# Mutating a minibinder against a bacterial toxin-antitoxin system protein

The target is a bacterial toxin-antitoxin system protein.

Target sequence: MQPKDFDRWNEQKKKLHDGEREVLFHEREIWWCSLGVNIGFEQDGTNELFERPVLVVRKFNRDVMWVLPLTRTEKKNRYYVPITVGDRNSVVILSQLRLISAKRLQRYMHKLPKGQFKKIVSAVQQFFPKP

Starting binder sequence: QDDDDDDYYEELAEDLKYVMKKYGITSLKVEKLTDPSSVKKLIKKLRNANGGFAVENLKGKIYLVKPEFKPGSKFSSELQRLLSAILFKLLADQ

Backbone model:
Amino acid sequence: MQPKDFDRWNEQKKKLHDGEREVLFHEREIWWCSLGVNIGFEQDGTNELFERPVLVVRKFNRDVMWVLPLTRTEKKNRYYVPITVGDRNSVVILSQLRLISAKRLQRYMHKLPKGQFKKIVSAVQQFFPKP
Amino acid sequence: QDDDDDDYYEELAEDLKYVMKKYGITSLKVEKLTDPSSVKKLIKKLRNANGGFAVENLKGKIYLVKPEFKPGSKFSSELQRLLSAILFKLLADQ
């Protein structure tokens, strides 16, 4: 049984790589992101285009950022943090931080309120050892 | 409250300046429209004649957008896509 469609994702990945559309994004924004299918318990995209909402946590330049994936699944652990996106509830998975190219961003969804964003960033910062 | 968003809106303003420079836009008119049925007819006329287009915000409010260009610069679908994305964010709560 094949639970993940790696071959079709590979074809989509090639299209994303070759694409030339420009994406303008900023921290605190939530985007539909072509996350693909990944390995093990890494988060995957959920639809036919391998997309999942992500929160932009850090913008390094116009091409590269760190993101956190969103899920509807609630869990009682410190890595699953509830947020409100517009008038809907969602969950940010703090343990699934990853680098992406702006080429993966498909559609803007929402801007997270600054208070909620600061809580998320602070929670992620606490996972790193103190220097 | 709005003070907390000042940095974000400054970044959007920078996006807008960047796109206007890249595509040779000298000015940008943005007008909120209040009658949706007549809006569709007006949008079609603007798009056909002058490269105007519409942006709908999260609240369903519709805005007409009309860029003015330097000589030699022209409207494109990529410009419309980028401007629409920026304006959607700027006008989200209007």

All structures and binding outcomes here are computational predictions and have not been measured.

## Round 1: E11M, L12I, E78N

The calculation favors E11M, L12I and E78N over the starting binder. In binder helix 1, E11 hydrogen bonds to target H26, whereas M11 gives up the bond and keeps the packing, as suits a flexible, nonpolar side chain beside a ring. Binder position 12 only grazes target H26 and E29 in either form. In helix 3, E78N loses a hydrogen bond to the backbone of target E22, and binder I86 leaves target L24. The contacts do not explain the gain, though shedding negative charge near the target's glutamates may help. All three mutations enter the working design.

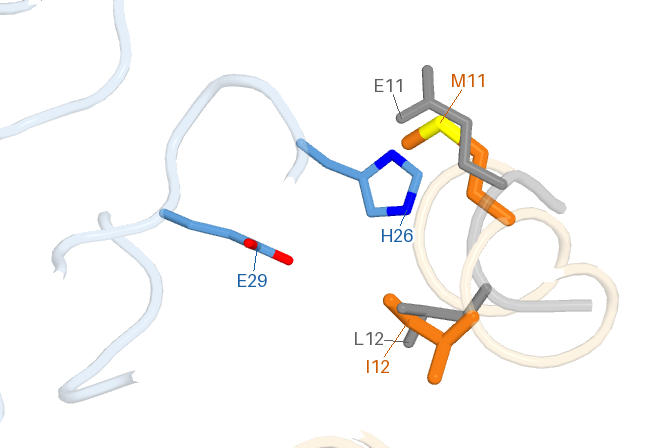
Binder mutations E11M and L12I beside target H26 and E29, with old side chains in gray, new ones in orange and target residues in blue. The close-ups each come from a single predicted structure, whose polar contacts are dashed; the text goes by what most predictions agree on, which may be fewer bonds.

## Round 2: Q1D, K32L, Q80L

Q1D, K32L and Q80L make no appreciable difference to the calculation. They lie at the binder's N-terminus, in strand 1 and in helix 3, respectively. None has a lasting contact with the target before or after, which probably explains why changes of charge and polarity pass unnoticed. The working design is unchanged.

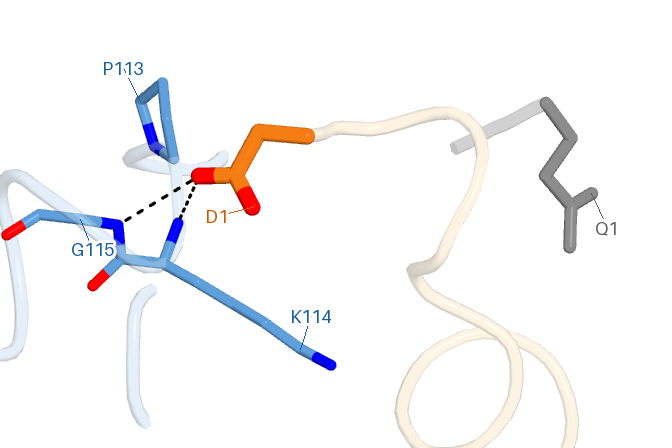
Binder Q1D with target P113, K114 and G115, the old binder overlaid on the new pose.

## Round 3: D5I, Y9W, Y18A

Together, D5I, Y9W and Y18A are strongly disfavored. D5, in the binder's N-terminal loop, forms salt bridges with target R28 and K111; isoleucine offers only a backbone hydrogen bond to target K114. In helix 1, Y18A removes a ring that lies against target E22, L24 and R62, along with hydrogen bonds to E22 and R62.

The larger W9 does rest on target K111, and binder D6 takes up a salt bridge with target R28. The losses at positions 5 and 18 likely outweigh such gains, though their shares cannot be separated. The set is dropped.

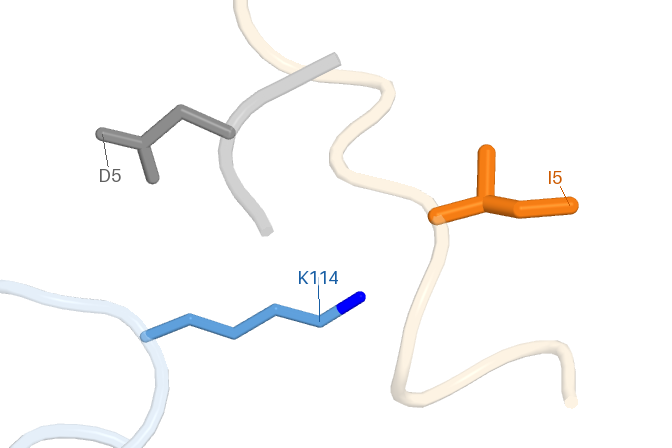
Binder D5I near target K114, the old binder overlaid on the new pose.

## Round 4: Q1D, D3E, R81W

With Q1D, D3E and R81W, the binder is neither favored nor disfavored. Its loop positions 1 and 3 stay free of the target. In helix 3, R81 hydrogen bonds to the backbone of target E22 but puts a positive charge beside target R21. Tryptophan removes that pairing of like charges, spreads across target R21, V23 and W31, and hydrogen bonds to the backbone of target Q106. The broader contact brings no net benefit in this combination, so the working design stands.

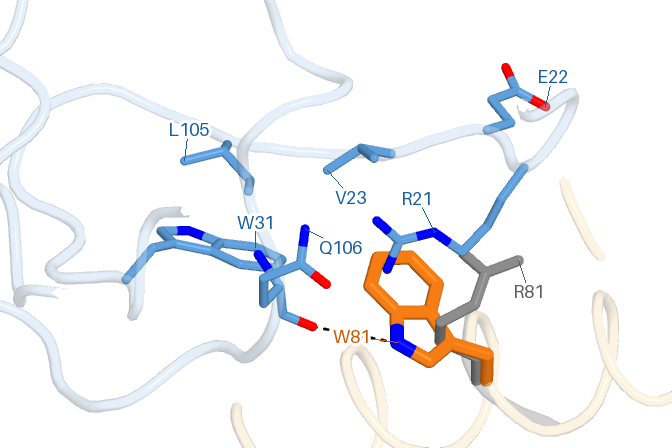
Binder R81W among target R21, V23, W31 and Q106.

## Round 5: R81W, A85T

R81W paired with A85T is favored by the calculation. Binder W81 again covers target R21, V23 and W31 and bonds to the backbone of target Q106. One helical turn along, A85 hardly reaches target W31, while the larger, branched threonine sits against it. Elsewhere, binder Y9 settles on target K111 and binder Y23 gains a hydrogen bond to target E22.

Comparison with round 4 suggests that T85 matters, perhaps by completing a patch with W81, but it is never tested alone. Both mutations join the working design.

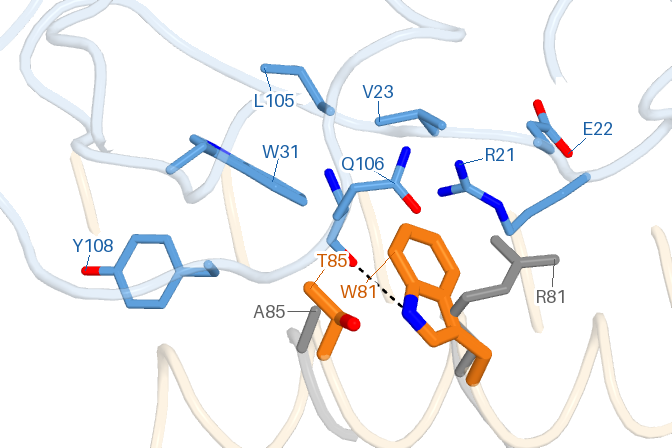
Binder R81W and A85T with target R21, V23, W31, Q106 and Y108.

## Round 6: Q1D, D93N

Q1D and D93N leave the calculation indifferent. These positions lie in loops at opposite ends of the binder chain, and neither engages the target. New salt bridges appear from binder D2 to target K111 and from binder D5 to target K114, but extra ion pairs on a presumably mobile tail seem to add little. Neither mutation is kept.

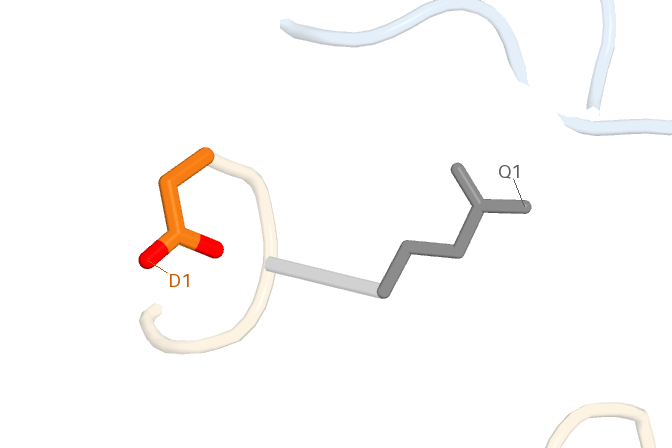
Binder Q1D, the old binder overlaid on the new pose, with no target residue near enough to show.

## Round 7: N48K, S84A

N48K and S84A come out about level with the working design. The first adds a positive charge to binder helix 2, and the second removes a hydroxyl from helix 3. Neither site holds a contact with the target in either form, and the pair is set aside.

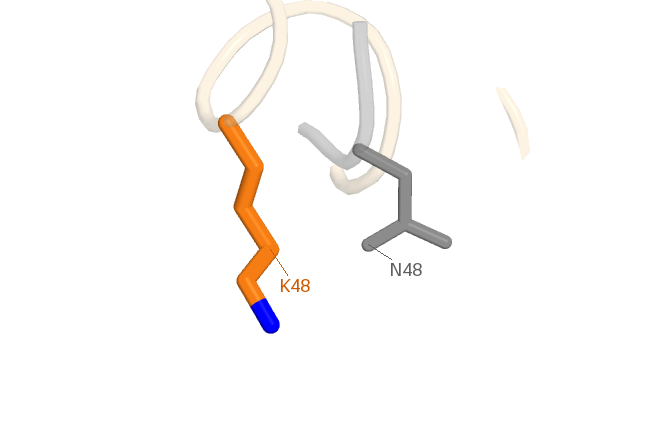
Binder N48K, the old binder overlaid on the new pose, with no target residue in range.

## Round 8: K17E, L87V

For K17E with L87V, the calculation shows no preference. Reversing a charge in binder helix 1 and shortening a side chain in helix 3 creates no target contact and removes none. A residue can evidently belong to a binding helix without taking part in the interface. The working design stays the same.

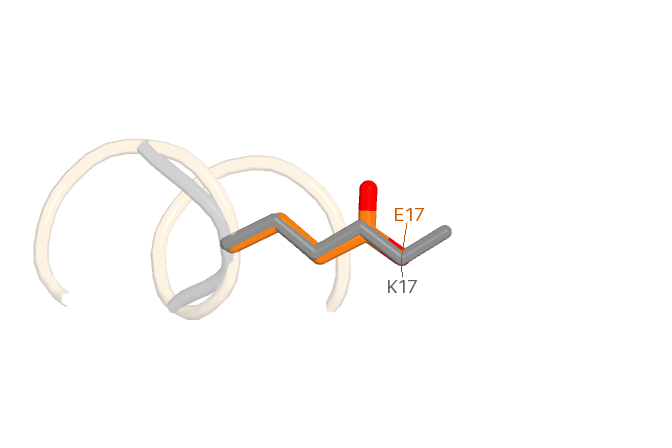
Binder K17E, with no target residue close enough to draw.

## Round 9: D4N, K17E, D93N

The combination of D4N, K17E and D93N is neutral. Binder D4 makes a backbone hydrogen bond to target K114, which N4 merely brushes, while binder positions 17 and 93 remain out of contact. That loop hydrogen bond therefore looks dispensable. Nothing is carried forward.

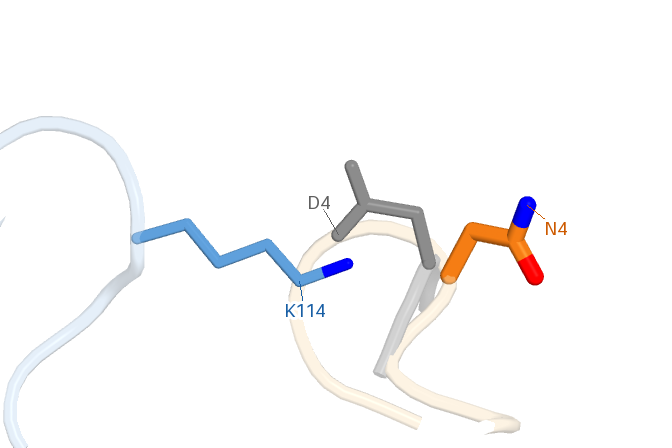
Binder D4N beside target K114.

## Round 10: I12L, S84A, D93N

I12L, S84A and D93N leave the prediction essentially where it is. The restored leucine in binder helix 1 skims target H26 and E29 just as isoleucine does, and the other two sites have no target partner. This hints that the gain in round 1 owes more to E11M or E78N than to L12I. Binder Y9 also slips off target K111 at no evident cost. The working design is retained.

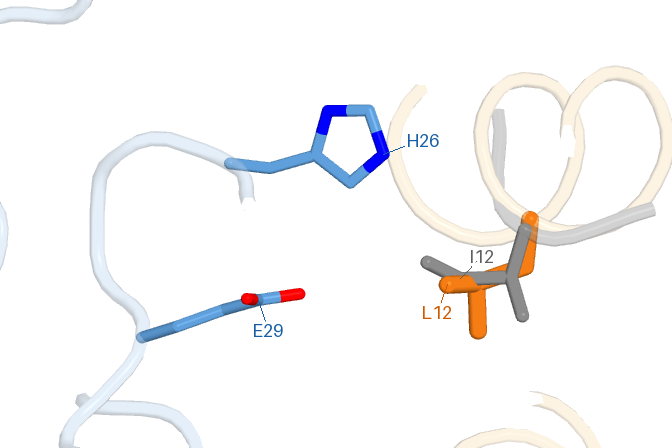
Binder I12L near target H26 and E29.

## Round 11: Y23E, L58I

Y23E with L58I is strongly disfavored by the calculation. In the working design, Y23 of helix 1 hydrogen bonds to target E22, and the loop residue L58 leans on target H110. The variant cannot be placed reliably on the target, so its contacts are unknown. Glutamate might be repelled by target E22, and a beta-branched isoleucine might fit the loop poorly; either could be responsible. Both are discarded.

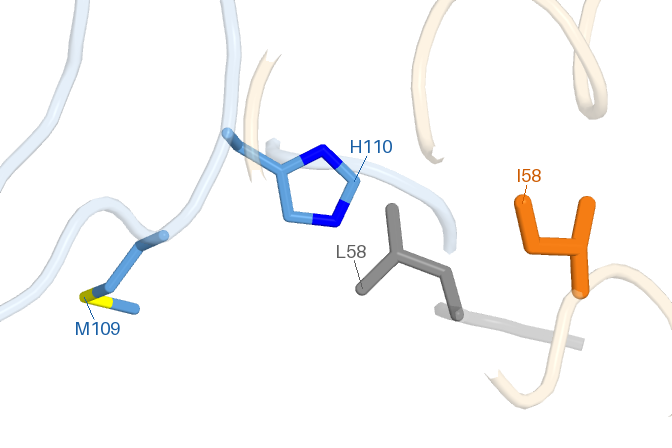
Binder L58I with target M109 and H110, the variant overlaid on the earlier design's pose.

## Round 12: Y9M, E56I, F75Q

Y9M, E56I and F75Q are disfavored as a group. Binder M9 loses the tyrosine's packing against target K111, although round 10 suggests that this contact is worth little. Positions 56, in strand 2, and 75, in a loop, have no persistent target contact. Even so, binder Y23 and L82 let go of target E22, and binder L58 leaves target H110. The mutations may therefore act indirectly, by changing how the binder sits. None is adopted.

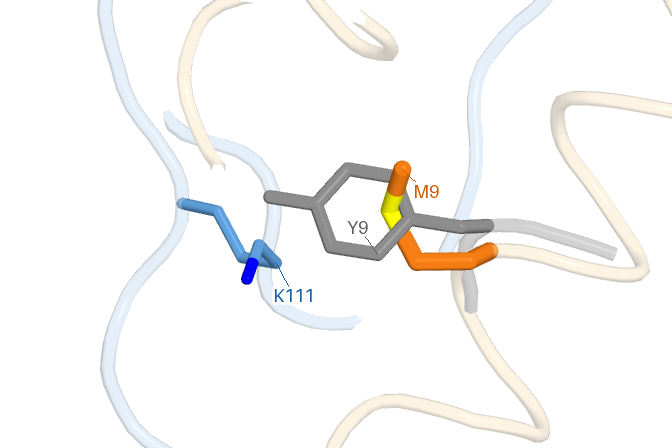
Binder Y9M beside target K111.

## Round 13: D4S, Y8L, L82R

D4S, Y8L and L82R are disfavored by a wide margin. Binder S4 preserves the backbone hydrogen bond to target K114. In helix 1, L8 lies against target H26, R28 and K111 but loses the tyrosine's packing and hydrogen bond with target E29. In helix 3, R82 still meets target E22 and L24, adding a salt bridge to E22 and a hydrogen bond to its backbone. Binder Y9 and Y23 lose their contacts.

Losing the grip on target E29 and placing a charge beside nonpolar target L24 are both plausible costs. The working design is left as it is.

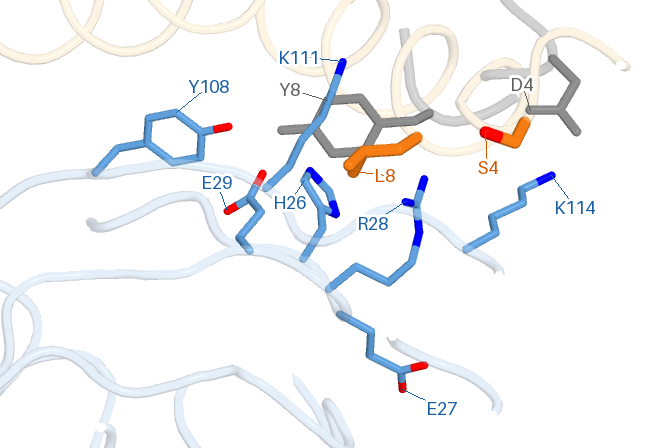
Binder Y8L and D4S with target H26, R28, E29, K111 and K114.

## Round 14: D15N, L82R

D15N with L82R is a pairing the calculation disfavors. In binder helix 1, N15 keeps the aspartate's packing on target L24 and its hydrogen bond to target H26. Binder R82 bonds to the backbone of target E22 but, unlike leucine, does not cover target L24. Binder Y18 also leaves target L24, and binder Y9 and Y23 again lose their partners.

Both variants containing R82 fare poorly, which suggests that leucine suits this site better, though a cost from neutralizing D15 cannot be excluded. Neither mutation goes forward.

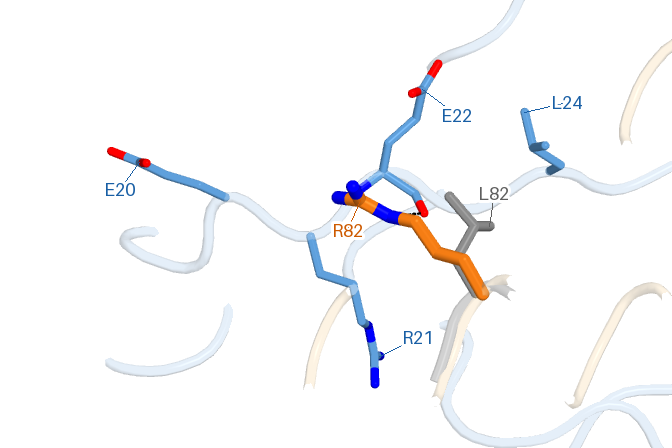
Binder L82R with target E20, R21, E22 and L24.

## Round 15: D15E, Y23Q

A binder carrying D15E and Y23Q is heavily disfavored. Both mutations alter hydrogen bonding residues in helix 1: D15 pairs with target H26, and Y23 with target E22. No dependable arrangement of the complex emerges, so any explanation is tentative. Glutamate keeps the charge but may be too long, while glutamine lacks the tyrosine's ring and reach. The working design keeps D15 and Y23.

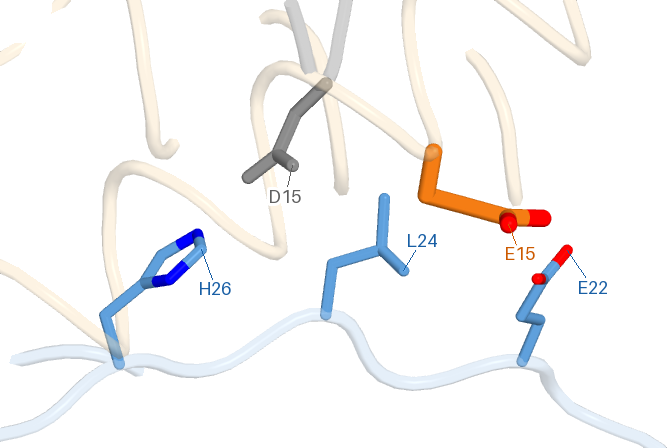
Binder D15E with target E22, L24 and H26, the variant overlaid on the earlier design's pose.

## Round 16: D5M, Y8F, L58I

D5M, Y8F and L58I are strongly disfavored by the calculation. All three binder sites lose their steady hold on the target. Methionine cannot replace the salt bridges from D5 to target R28 and K111, phenylalanine lacks the hydroxyl that Y8 offers target E29, and I58 no longer rests on target H110. Binder D4 switches from target K114 to a salt bridge with target R28, apparently too little to compensate.

Each mutated position also features in an earlier strongly disfavored set, so all three are suspect, but none is isolated. The set is rejected.

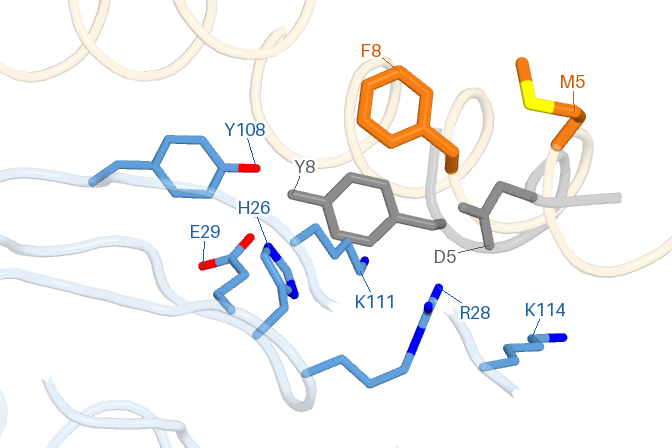
Binder Y8F and D5M with target H26, R28, E29, K111 and K114.

## Round 17: Y23M, L82D, K89Q

Relative to the working design, Y23M, L82D and K89Q are sharply disfavored. The variant's placement is too uncertain to read, leaving only the old contacts as a guide. Binder K89, in helix 3, forms a salt bridge with target E29, hydrogen bonds to the backbone of target L24 and lies along target Y108; glutamine cannot supply its charge. Y23M removes the hydroxyl that meets target E22, and L82D would put an acid beside that same glutamate. Any of these could contribute, and none is kept.

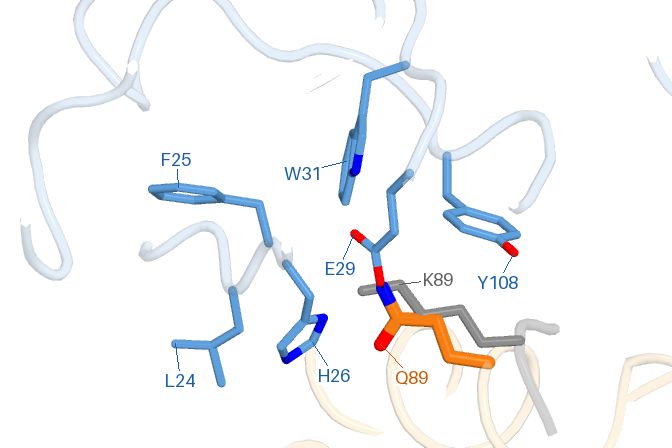
Binder K89Q with target L24, H26, E29, W31 and Y108.

## The final design: E11M, L12I, E78N, R81W, A85T

The best design overall is the working design from round 5, which includes the mutations of round 1. The calculation favors it over the starting binder, and its interface is predicted with confidence.

Final binder sequence: QDDDDDDYYEMIAEDLKYVMKKYGITSLKVEKLTDPSSVKKLIKKLRNANGGFAVENLKGKIYLVKPEFKPGSKFSSNLQWLLSTILFKLLADQ

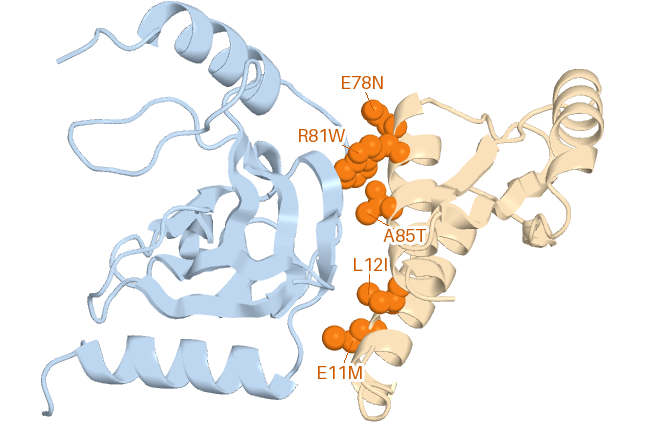
The whole final complex, with the target in pale blue, the binder in pale orange and side chains that differ from the start as orange spheres.

## What this target wants from a binder

The predictions favor a binder whose helices 1 and 3 cover the target's R21 to W31 stretch and the nearby Q106 to K111 strand. Because the mutations come in groups, preferences at single positions are inferences.

In binder helix 3, the favored pattern is a large aromatic at 81 over target R21, V23 and W31, together with threonine at 85 against target W31. Binder N78 offers target R21 a neutral side chain, L82 gives target L24 a nonpolar partner, F88 meets target Y108, and K89 supplies a positive charge for target E29.

In binder helix 1, the predictions favor tyrosines that can hydrogen bond to the target's glutamates: Y8 for target E29, and Y18 and Y23 for target E22, which also pairs with binder K22. Target H26 takes packing from binder M11 and a hydrogen bond from the short D15. In the binder's loops, an acid at 5 complements target R28 and K111, and leucine at 58 fits target H110.

The combinations to avoid, by these predictions, make binder position 5 nonpolar, put a charge at 82, or replace Y8, D15, Y18, Y23, L58 or K89, sometimes even with a close chemical relative. Mutations away from the interface mostly change nothing, and an added salt bridge does not by itself signal stronger predicted binding.